A nanobody against ThiS, candidate by candidate

The target is the thiamine biosynthesis protein ThiS from Flammeovirga, a small sulfur carrier used in making vitamin B1; the sequence shown may be one domain of it.

Target, ThiS: MNITVNNKSVSLPSAYSIAQLLEHMNISVARGTVAVAINDEIISKDLWEKHAITENDHVTIVAPAQGG

The binder is a nanobody of 119 residues, and numbers simply count along each chain as shown.

Starting binder: EVQLVESGGGLVQPGGSLRLSCAASGRTDRIRIMGWFRQAPGQEREFVALINVKRDVADYSDSAKGRFTISRDNAKNTVYLQMNSLKPEDTGVYFCAARRRGDNFSFYWGQGTQVTVSS

Folding the sequences together gives this model.
């Protein structure tokens, strides 16, 4: 399965939920300050375990950033 | 181009409340996401609250959930952040952010409004 995350190509071994994607990318530590959008729509964290990522989704992970 | 203007920041005692406003102008027709980030001195800019402008679906950081409420006024391209039970840890510059559909995953940013929570 091929998707983009923050404009970077990512290949997943199988269908992942948003929660599984975040674990795969080692982002779970910053979960309290992380937001996710798919195809320019915010997906509430309450839905991350259920929301399936599909082929060619454009995923934006919003995380803390330095500088600016 | 999108211009964002924040207002409502100020000095407040712990336990107090503030309501921030952000008005969007310019090319607002394709804005899909609006919300608030904050940055304390020496810290990274962090997500506080985001909302889908076509639907009232919002997400909050863990530190904001239960205390802050994001809302919007469709007619004005304006979002609000109601901040209750404020703590000194909430001190920082609060930035309005907006994201247009089809743009390169960038947010437009306001200049920020200072919130200071101190006794």
């Amino acid at each position: 399965m091929n998707i983009t995350v923050n404009n970077k190509s990512v290949s997943l071994p199988s269908a992942y939920s948003i929660a599984q994607l975040l674990e795969h990318m080692n982002i779970s530590v910053a979960r309290g300050t992380v937001a996710v959008a798919i195809n320019d729509e915010i997906i509430s964290k309450d839905l991350w375990e259920k929301h399936a990522i599909t082929e060619n989704d454009h995923v934006t992970i919003v995380a803390p950033a330095q500088g600016g | 181009e999108v211009q964002l203007v924040e207002s409502g920041g100020g000095l407040v005692q712990p336990g107090g409340s503030l309501r921030l406003s952000c008005a969007a102008s310019g090319r607002t027709d394709r804005i899909r996401i609006m919300g608030w980030f904050r940055q304390a001195p020496g810290q990274e800019r962090e997500f506080v609250a985001l909302i889908n402008v076509k639907r009232d679906v919002a997400d909050y950081s863990d530190s904001a959930k239960g205390r802050f409420t994001i809302s919007r006024d469709n007619a004005k391209n304006t979002v609000y952040l109601q901040m209750n039970s404020l703590k000194p840890e909430d001190t920082g510059v609060y930035f309005c952010a907006a994201r247009r559909r089809g743009d390169n995953f960038s947010f437009y940013w306001g200049q920020g409004t200072q919130v200071t929570v101190s006794s």

Everything here is computed, not measured: a computational model predicts each interface and scores it, and the changes in binding come from those scores. Whether any of these designs really binds is unknown.

In the starting model, the binder uses its three loops and part of its framework. Binder R32 and R55 form salt bridges with target E41, and R99 forms one with D40. N52 lies on E41 and I42, and its side chain hydrogen-bonds to the backbone of I42. D59 pairs with K45. In the third loop, G102's backbone hydrogen-bonds to D40, F105 rests on N7 and F107 on V62. Framework F37 also meets V62, while F47 covers T33, V34 and A35. This design is the first parent. Each candidate changes the current parent, and replaces it only if the prediction improves.

1. What happens when L50F+N52F+R99S+F105R brings two aromatics into the second loop and changes two contacts in the third? The predicted effect is strongly negative, and the parent stays. In the parent, L50 packs on target I42, N52 hydrogen-bonds to I42's backbone, R99 pairs with D40 and F105 sits on N7. The model finds no dependable placement for the replacements. A likely factor is lost polarity and charge: phenylalanine's side chain cannot hydrogen-bond as N52 does, and serine cannot form R99's salt bridge.

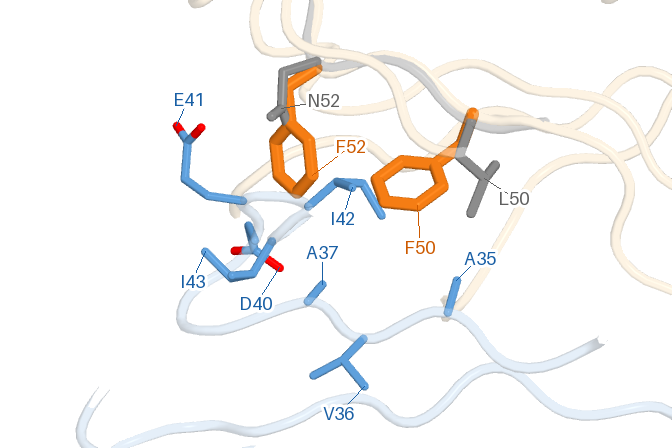
Close-up of N52F and L50F laid onto the parent's pose, with old side chains gray, new ones orange and target residues, including D40, E41 and I42, blue. Throughout, dashed lines are the polar contacts of just the one model drawn; a bond that most other predictions lack is treated as absent in the text.

2. Does a milder change of shape at L50 and N52, joined by two new acids, suit the site better in L50I+N52L+G102D+F105D? Again the predicted effect is strongly negative, so the parent is kept. No reliable pose emerges for any of the four. G102 normally offers its backbone to target D40, and aspartate there probably sets one negative charge near another. F105D also replaces the aromatic ring that lies on N7.

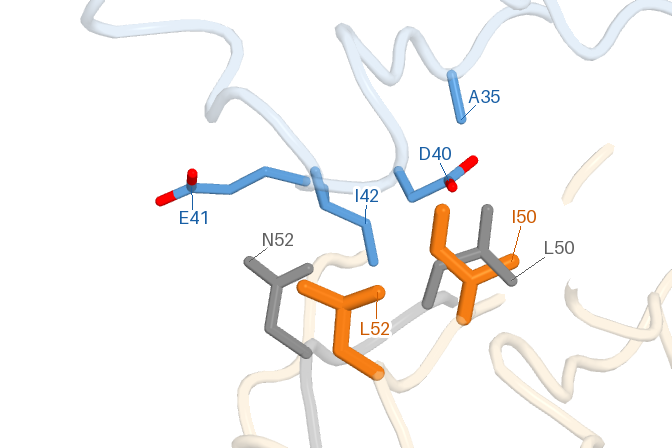
Close-up of N52L and L50I with target A35, D40, E41 and I42.

3. Can the binder trade charge for bulk with R32V+I33V+D59Y+F105K? The prediction is strongly negative, and nothing is carried forward. In the parent, R32 pairs with target E41, I33 packs on D40 and I42, D59 pairs with K45 and F105 touches N7. None of the new side chains is placed with confidence. Neither valine nor tyrosine can replace a salt bridge, so losing two of them may weigh heavily.

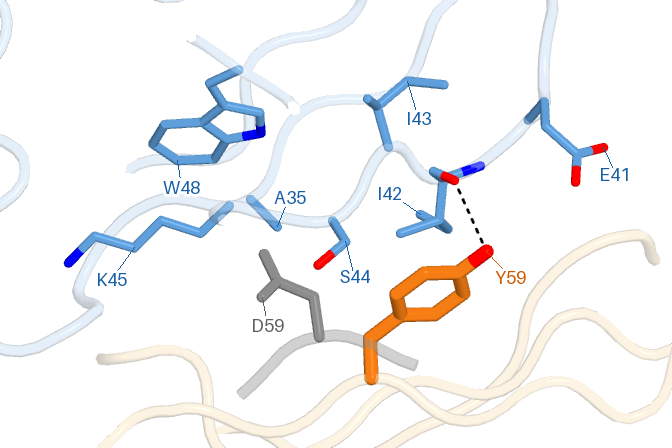
Close-up of D59Y with target residues including I42, S44, K45 and W48.

4. Would two small hydroxyl side chains help, as in A58T+G102S? The predicted effect is negative, though less severely, and the parent remains. S102 keeps the backbone hydrogen bond to target D40 and adds another to the same residue. N52 now bonds to D40's backbone and V57 packs on I42, but T58 makes no lasting contact and D59 loses its packing on S44 and K45. That loss may matter, yet the contacts alone do not settle why the candidate falls behind.

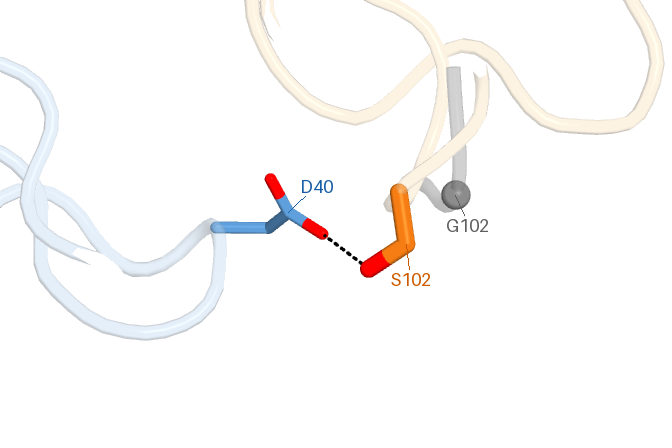
Close-up of G102S beside target D40.

5. How does the second loop respond to N52D+D59M, which adds an acid at one position and removes one at another? The response is strongly negative in the prediction, and the parent is unchanged. N52 touches target E41 and I42, while D59 holds K45; neither replacement gets a trustworthy position. Charge offers a plausible reason: D52 would lie near acidic E41, and methionine cannot pair with K45.

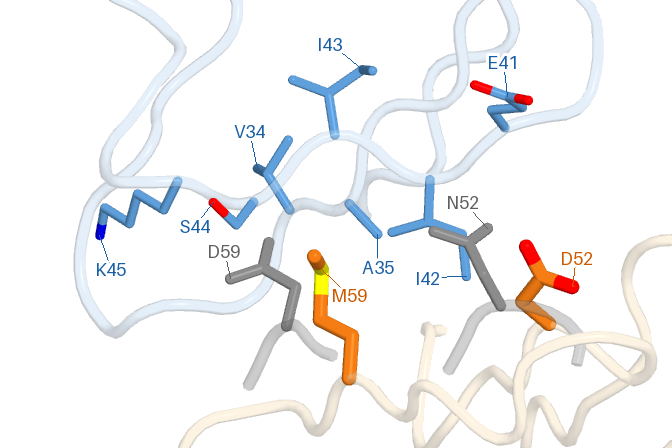
Close-up of D59M and N52D with target residues including E41, I42, S44 and K45.

6. What if N52I+D59R+R99Y+F105Y reverses the charge at 59 and places tyrosines in the third loop? This candidate has a strongly negative predicted effect, and the parent holds. The contacts at stake are N52 with target E41 and I42, D59 with K45, R99 with D40 and T60, and F105 with N7. The model cannot settle the new side chains. R59 would probably repel K45, since both are positive.

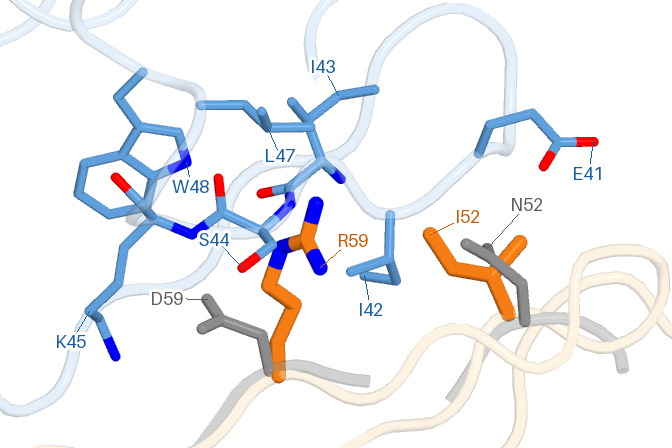
Close-up of D59R and N52I laid onto the parent's pose, with target residues including E41, I42 and K45.

7. Is a near match in shape enough, as in D59N+F105Y? The predicted effect is negative, if not drastically so, and the parent stays in place. Asparagine is about the size of aspartate but carries no charge, so it cannot keep the salt bridge with target K45, which may be part of the cost. Y105 remains aromatic where F105 met N7, but neither new residue has a confident position, and their effects cannot be separated.

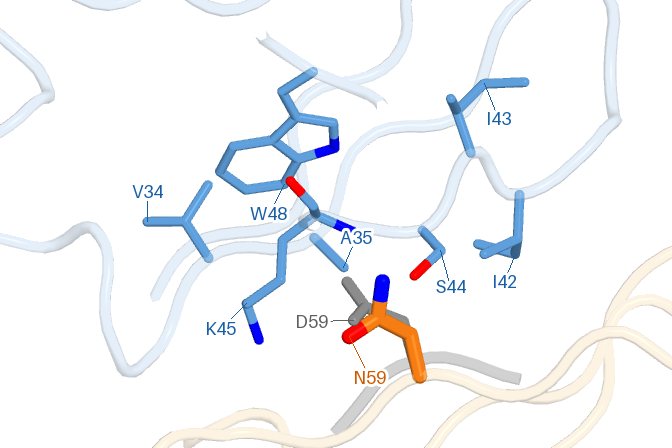
Close-up of D59N laid onto the parent's pose, with target residues including I42, S44, K45 and W48.

8. Can the interface do without both of its charged partners in D59R+R99L? A negative effect is predicted, and neither mutation is kept. D59 pairs with target K45 and R99 with D40; the substitutes have no well-defined pose. The likely problem is electrostatic: arginine faces a lysine of like charge, and leucine has no charge to offer D40.

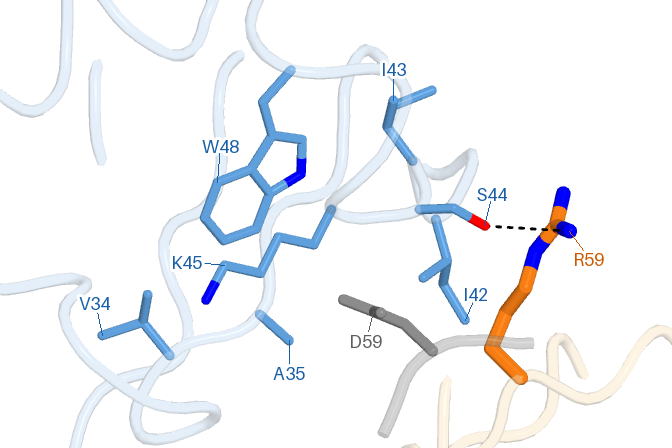
Close-up of D59R with target residues including I42, S44, K45 and W48.

9. What does R99K+D103P do, keeping a positive charge at one position and removing a negative one at another? The predicted effect is positive, and both mutations enter the new parent. K99 keeps the salt bridge with target D40 and the packing on T60, though R99's hydrogen bond to T60 goes. P103 packs on H58, where D103 had no steady contact, and F105 now also reaches N6 and T60. Keeping the charge opposite D40 probably helps K99 to be tolerated, but the pair shares the credit.

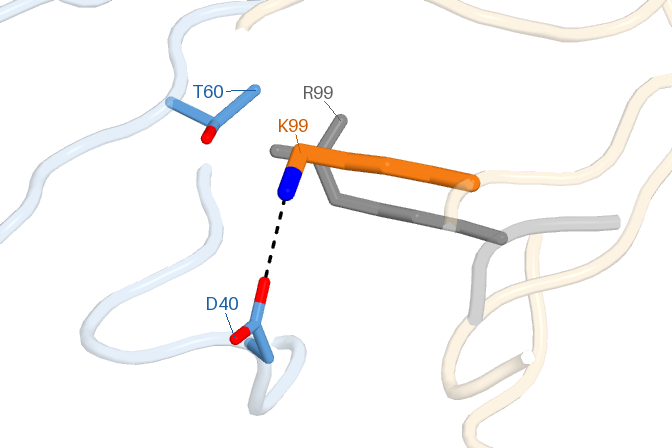
Close-up of R99K with target D40 and T60.

10. Can the second loop become less charged through K54I+V57T+D59T, with G102V added in the third? Here the prediction is positive, and all four mutations are carried forward. T59 gives up the salt bridge with target K45 and packs on I42 instead. V102 keeps the backbone hydrogen bond to D40 and packs on N39, D40 and H58, while I33 and L50 lose packing. Positions 54 and 57 change little in contact. Valine's extra nonpolar surface may offset some losses, but no single mutation can be credited.

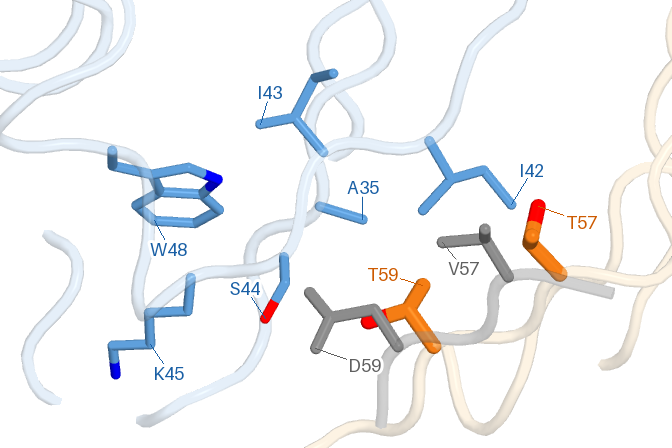
Close-up of D59T and V57T with target residues including I42, S44, K45 and W48.

11. Do changes across two loops, L50I+R55Y+R100I+F105Y, build on this parent? They do not: the predicted effect is strongly negative, and the parent survives. R55 pairs with target E41, F105 packs on N6, N7 and T60, and L50 and R100 make only slight contacts. All four replacements lack a credible pose. Tyrosine cannot maintain R55's salt bridge, a probable part of the loss.

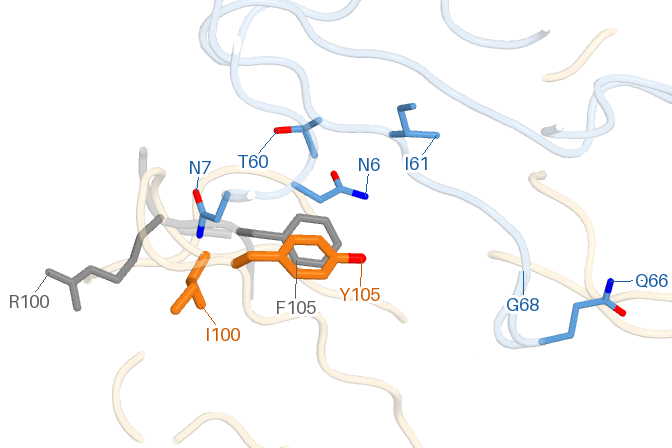
Close-up of F105Y and R100I with target residues including N6, N7 and T60.

12. What if the aromatic ring moves one position along, in R30S+A58T+S106F+F107H? A positive effect is predicted, and all four mutations join the parent. F106 takes over the packing on target V62 as H107 lets it go. N104 gains hydrogen bonds to N7, through its backbone, and to the backbone of V59, through its side chain. V102 loses its contacts with N39 and D40, S30 touches nothing steadily and T58 only grazes I42. A nonpolar ring suits V62, so F106 plausibly contributes, but the four are not tested apart.

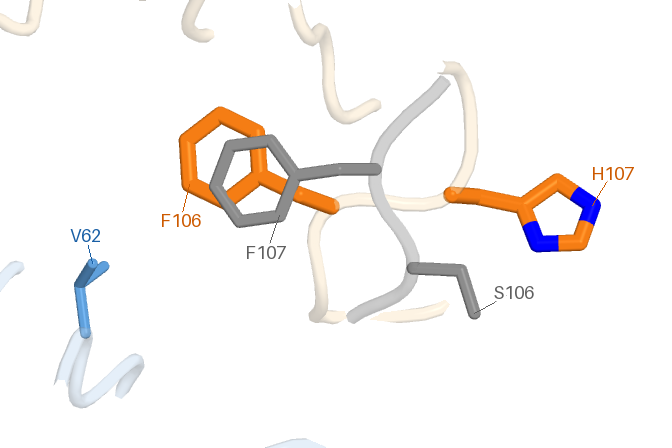
Close-up of F107H and S106F with target V62.

13. How much depends on polar side chains when R32Q+L50F+R55K+N104I is tried? The outcome is strongly negative by prediction, and the parent is retained. In it, R32 packs on target D40, R55 pairs with E41, and N104 bonds to N7, V59 and T60. The model gives no firm pose for the new residues. Isoleucine's side chain cannot hydrogen-bond, which may explain part of the drop; K55 does keep a positive charge, so charge alone is not the whole story.

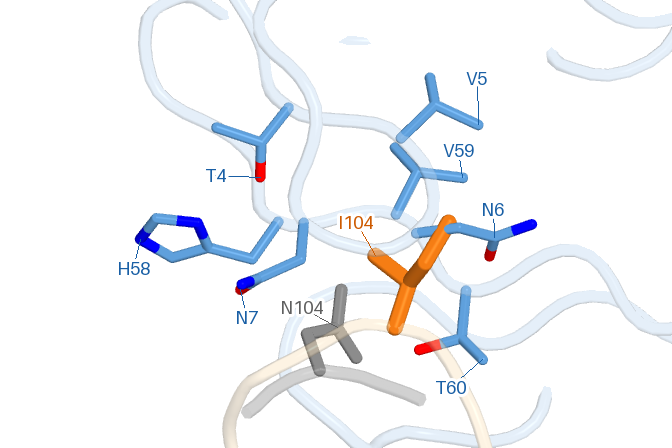
Close-up of N104I laid onto the parent's pose, with target residues including N7, V59 and T60.

14. Can serine stand in for asparagine in D29S+T57V+R100E+N104S? The predicted effect is strongly negative, and the parent is kept, even though S104 looks well connected: its side chain bonds to the backbones of target N6, N7 and V59, and its own backbone to T60. V57 still only brushes I42, and position 29 makes no steady contact before or after. E100 loses R100's light touch on D40, and its negative charge may be unwelcome there. The contacts do not account for so large a drop.

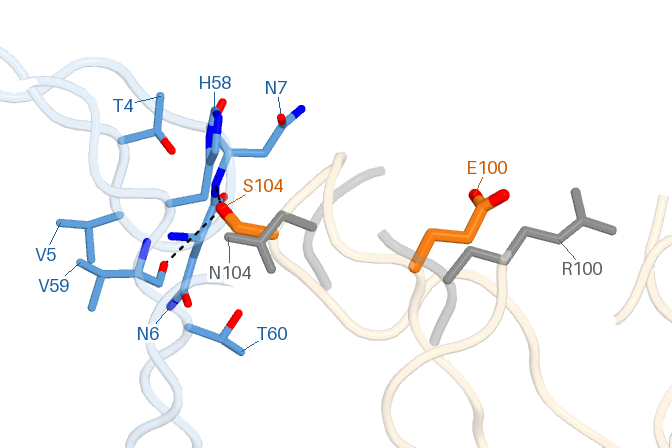
Close-up of N104S and R100E with target residues including N6, N7, V59 and T60.

15. Does S30G+I54R+T57V+P103E gain anything by adding charge at the loop tips? The prediction is strongly negative, and no mutation is adopted. G30 and R54 find no steady partner, as before, while V57 packs on target I42. N104 gains a hydrogen bond to T4 but loses the one to T60. E103 grazes D40 and T60, and its negative charge near D40 may count against it, although the contacts do not explain the full size of the effect.

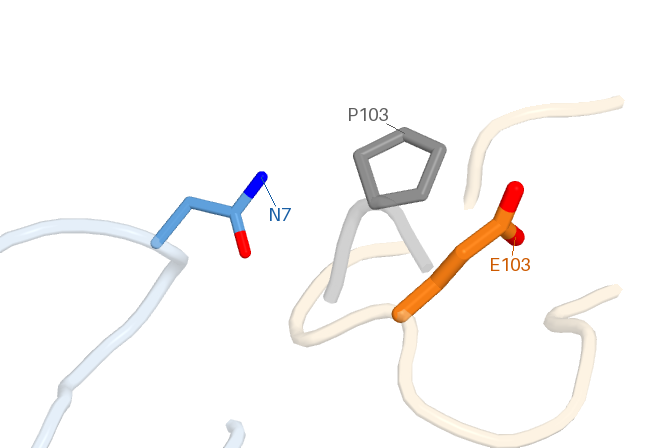
Close-up of P103E with target N7.

16. Is there room for larger side chains in I33Y+N52K+P103Y+N104F? The predicted effect is strongly negative, so the parent stands. I33 packs on target D40, N52 bonds to D40's backbone, P103 makes a slight contact with N7, and N104 bonds to N7, V59 and T60. Their replacements have no dependable placement. Phenylalanine cannot supply N104's side-chain hydrogen bonds, which may be one cause among several.

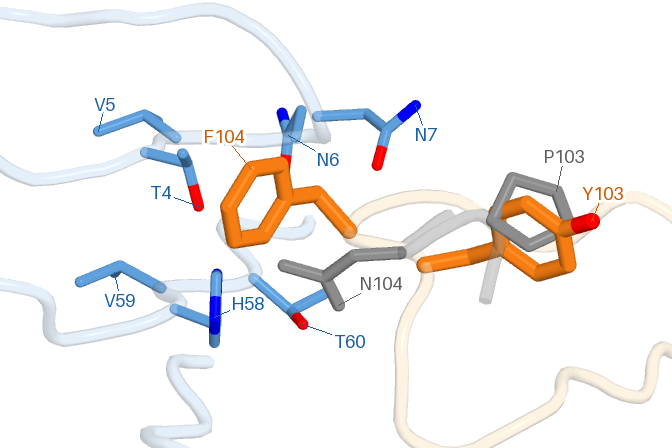
Close-up of N104F and P103Y laid onto the parent's pose, with target residues including N7, V59 and T60.

The best design overall is therefore the parent formed at candidate 12, carrying R30S, K54I, V57T, A58T, D59T, R99K, G102V, D103P, S106F and F107H. Against the starting design, its predicted effect is strongly positive, and its modelled interface is confident.

Final binder: EVQLVESGGGLVQPGGSLRLSCAASGRTDSIRIMGWFRQAPGQEREFVALINVIRDTTTYSDSAKGRFTISRDNAKNTVYLQMNSLKPEDTGVYFCAAKRRVPNFFHYWGQGTQVTVSS

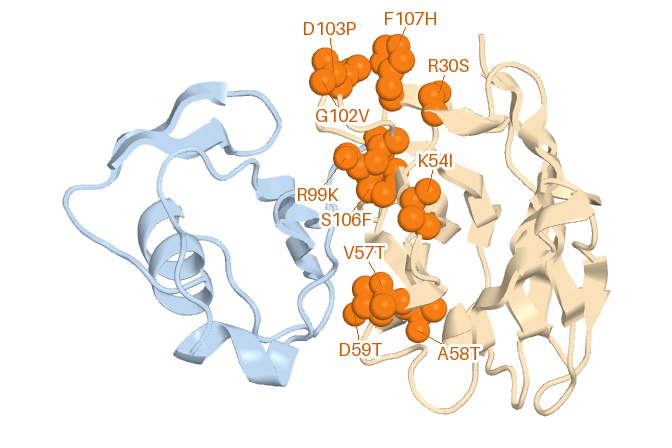
The whole final complex, with the target pale blue, the binder pale orange and the side chains that differ from the start as orange spheres.

What does this target want from a binder? The predictions favor positive charge facing its acidic D40 and E41: arginine at 55, and arginine or lysine at 99. New acids near that patch, at 52, 100, 102 or 103, appear only in candidates that lose. At 52 and 104 the predictions favor asparagine, whose side chain can hydrogen-bond to the target's backbone; serine at 104 also makes such bonds, yet its candidate fails. V62 favors nonpolar rings, supplied by F37, F47 and F106, and phenylalanine at 105 suits the surface around N7, with even tyrosine found only in losing candidates. Position 59 is subtler: aspartate can pair with K45 and threonine can pack on I42, but arginine there would face a like charge. Every candidate combines mutations, so these are leanings drawn from groups, not verdicts on single residues.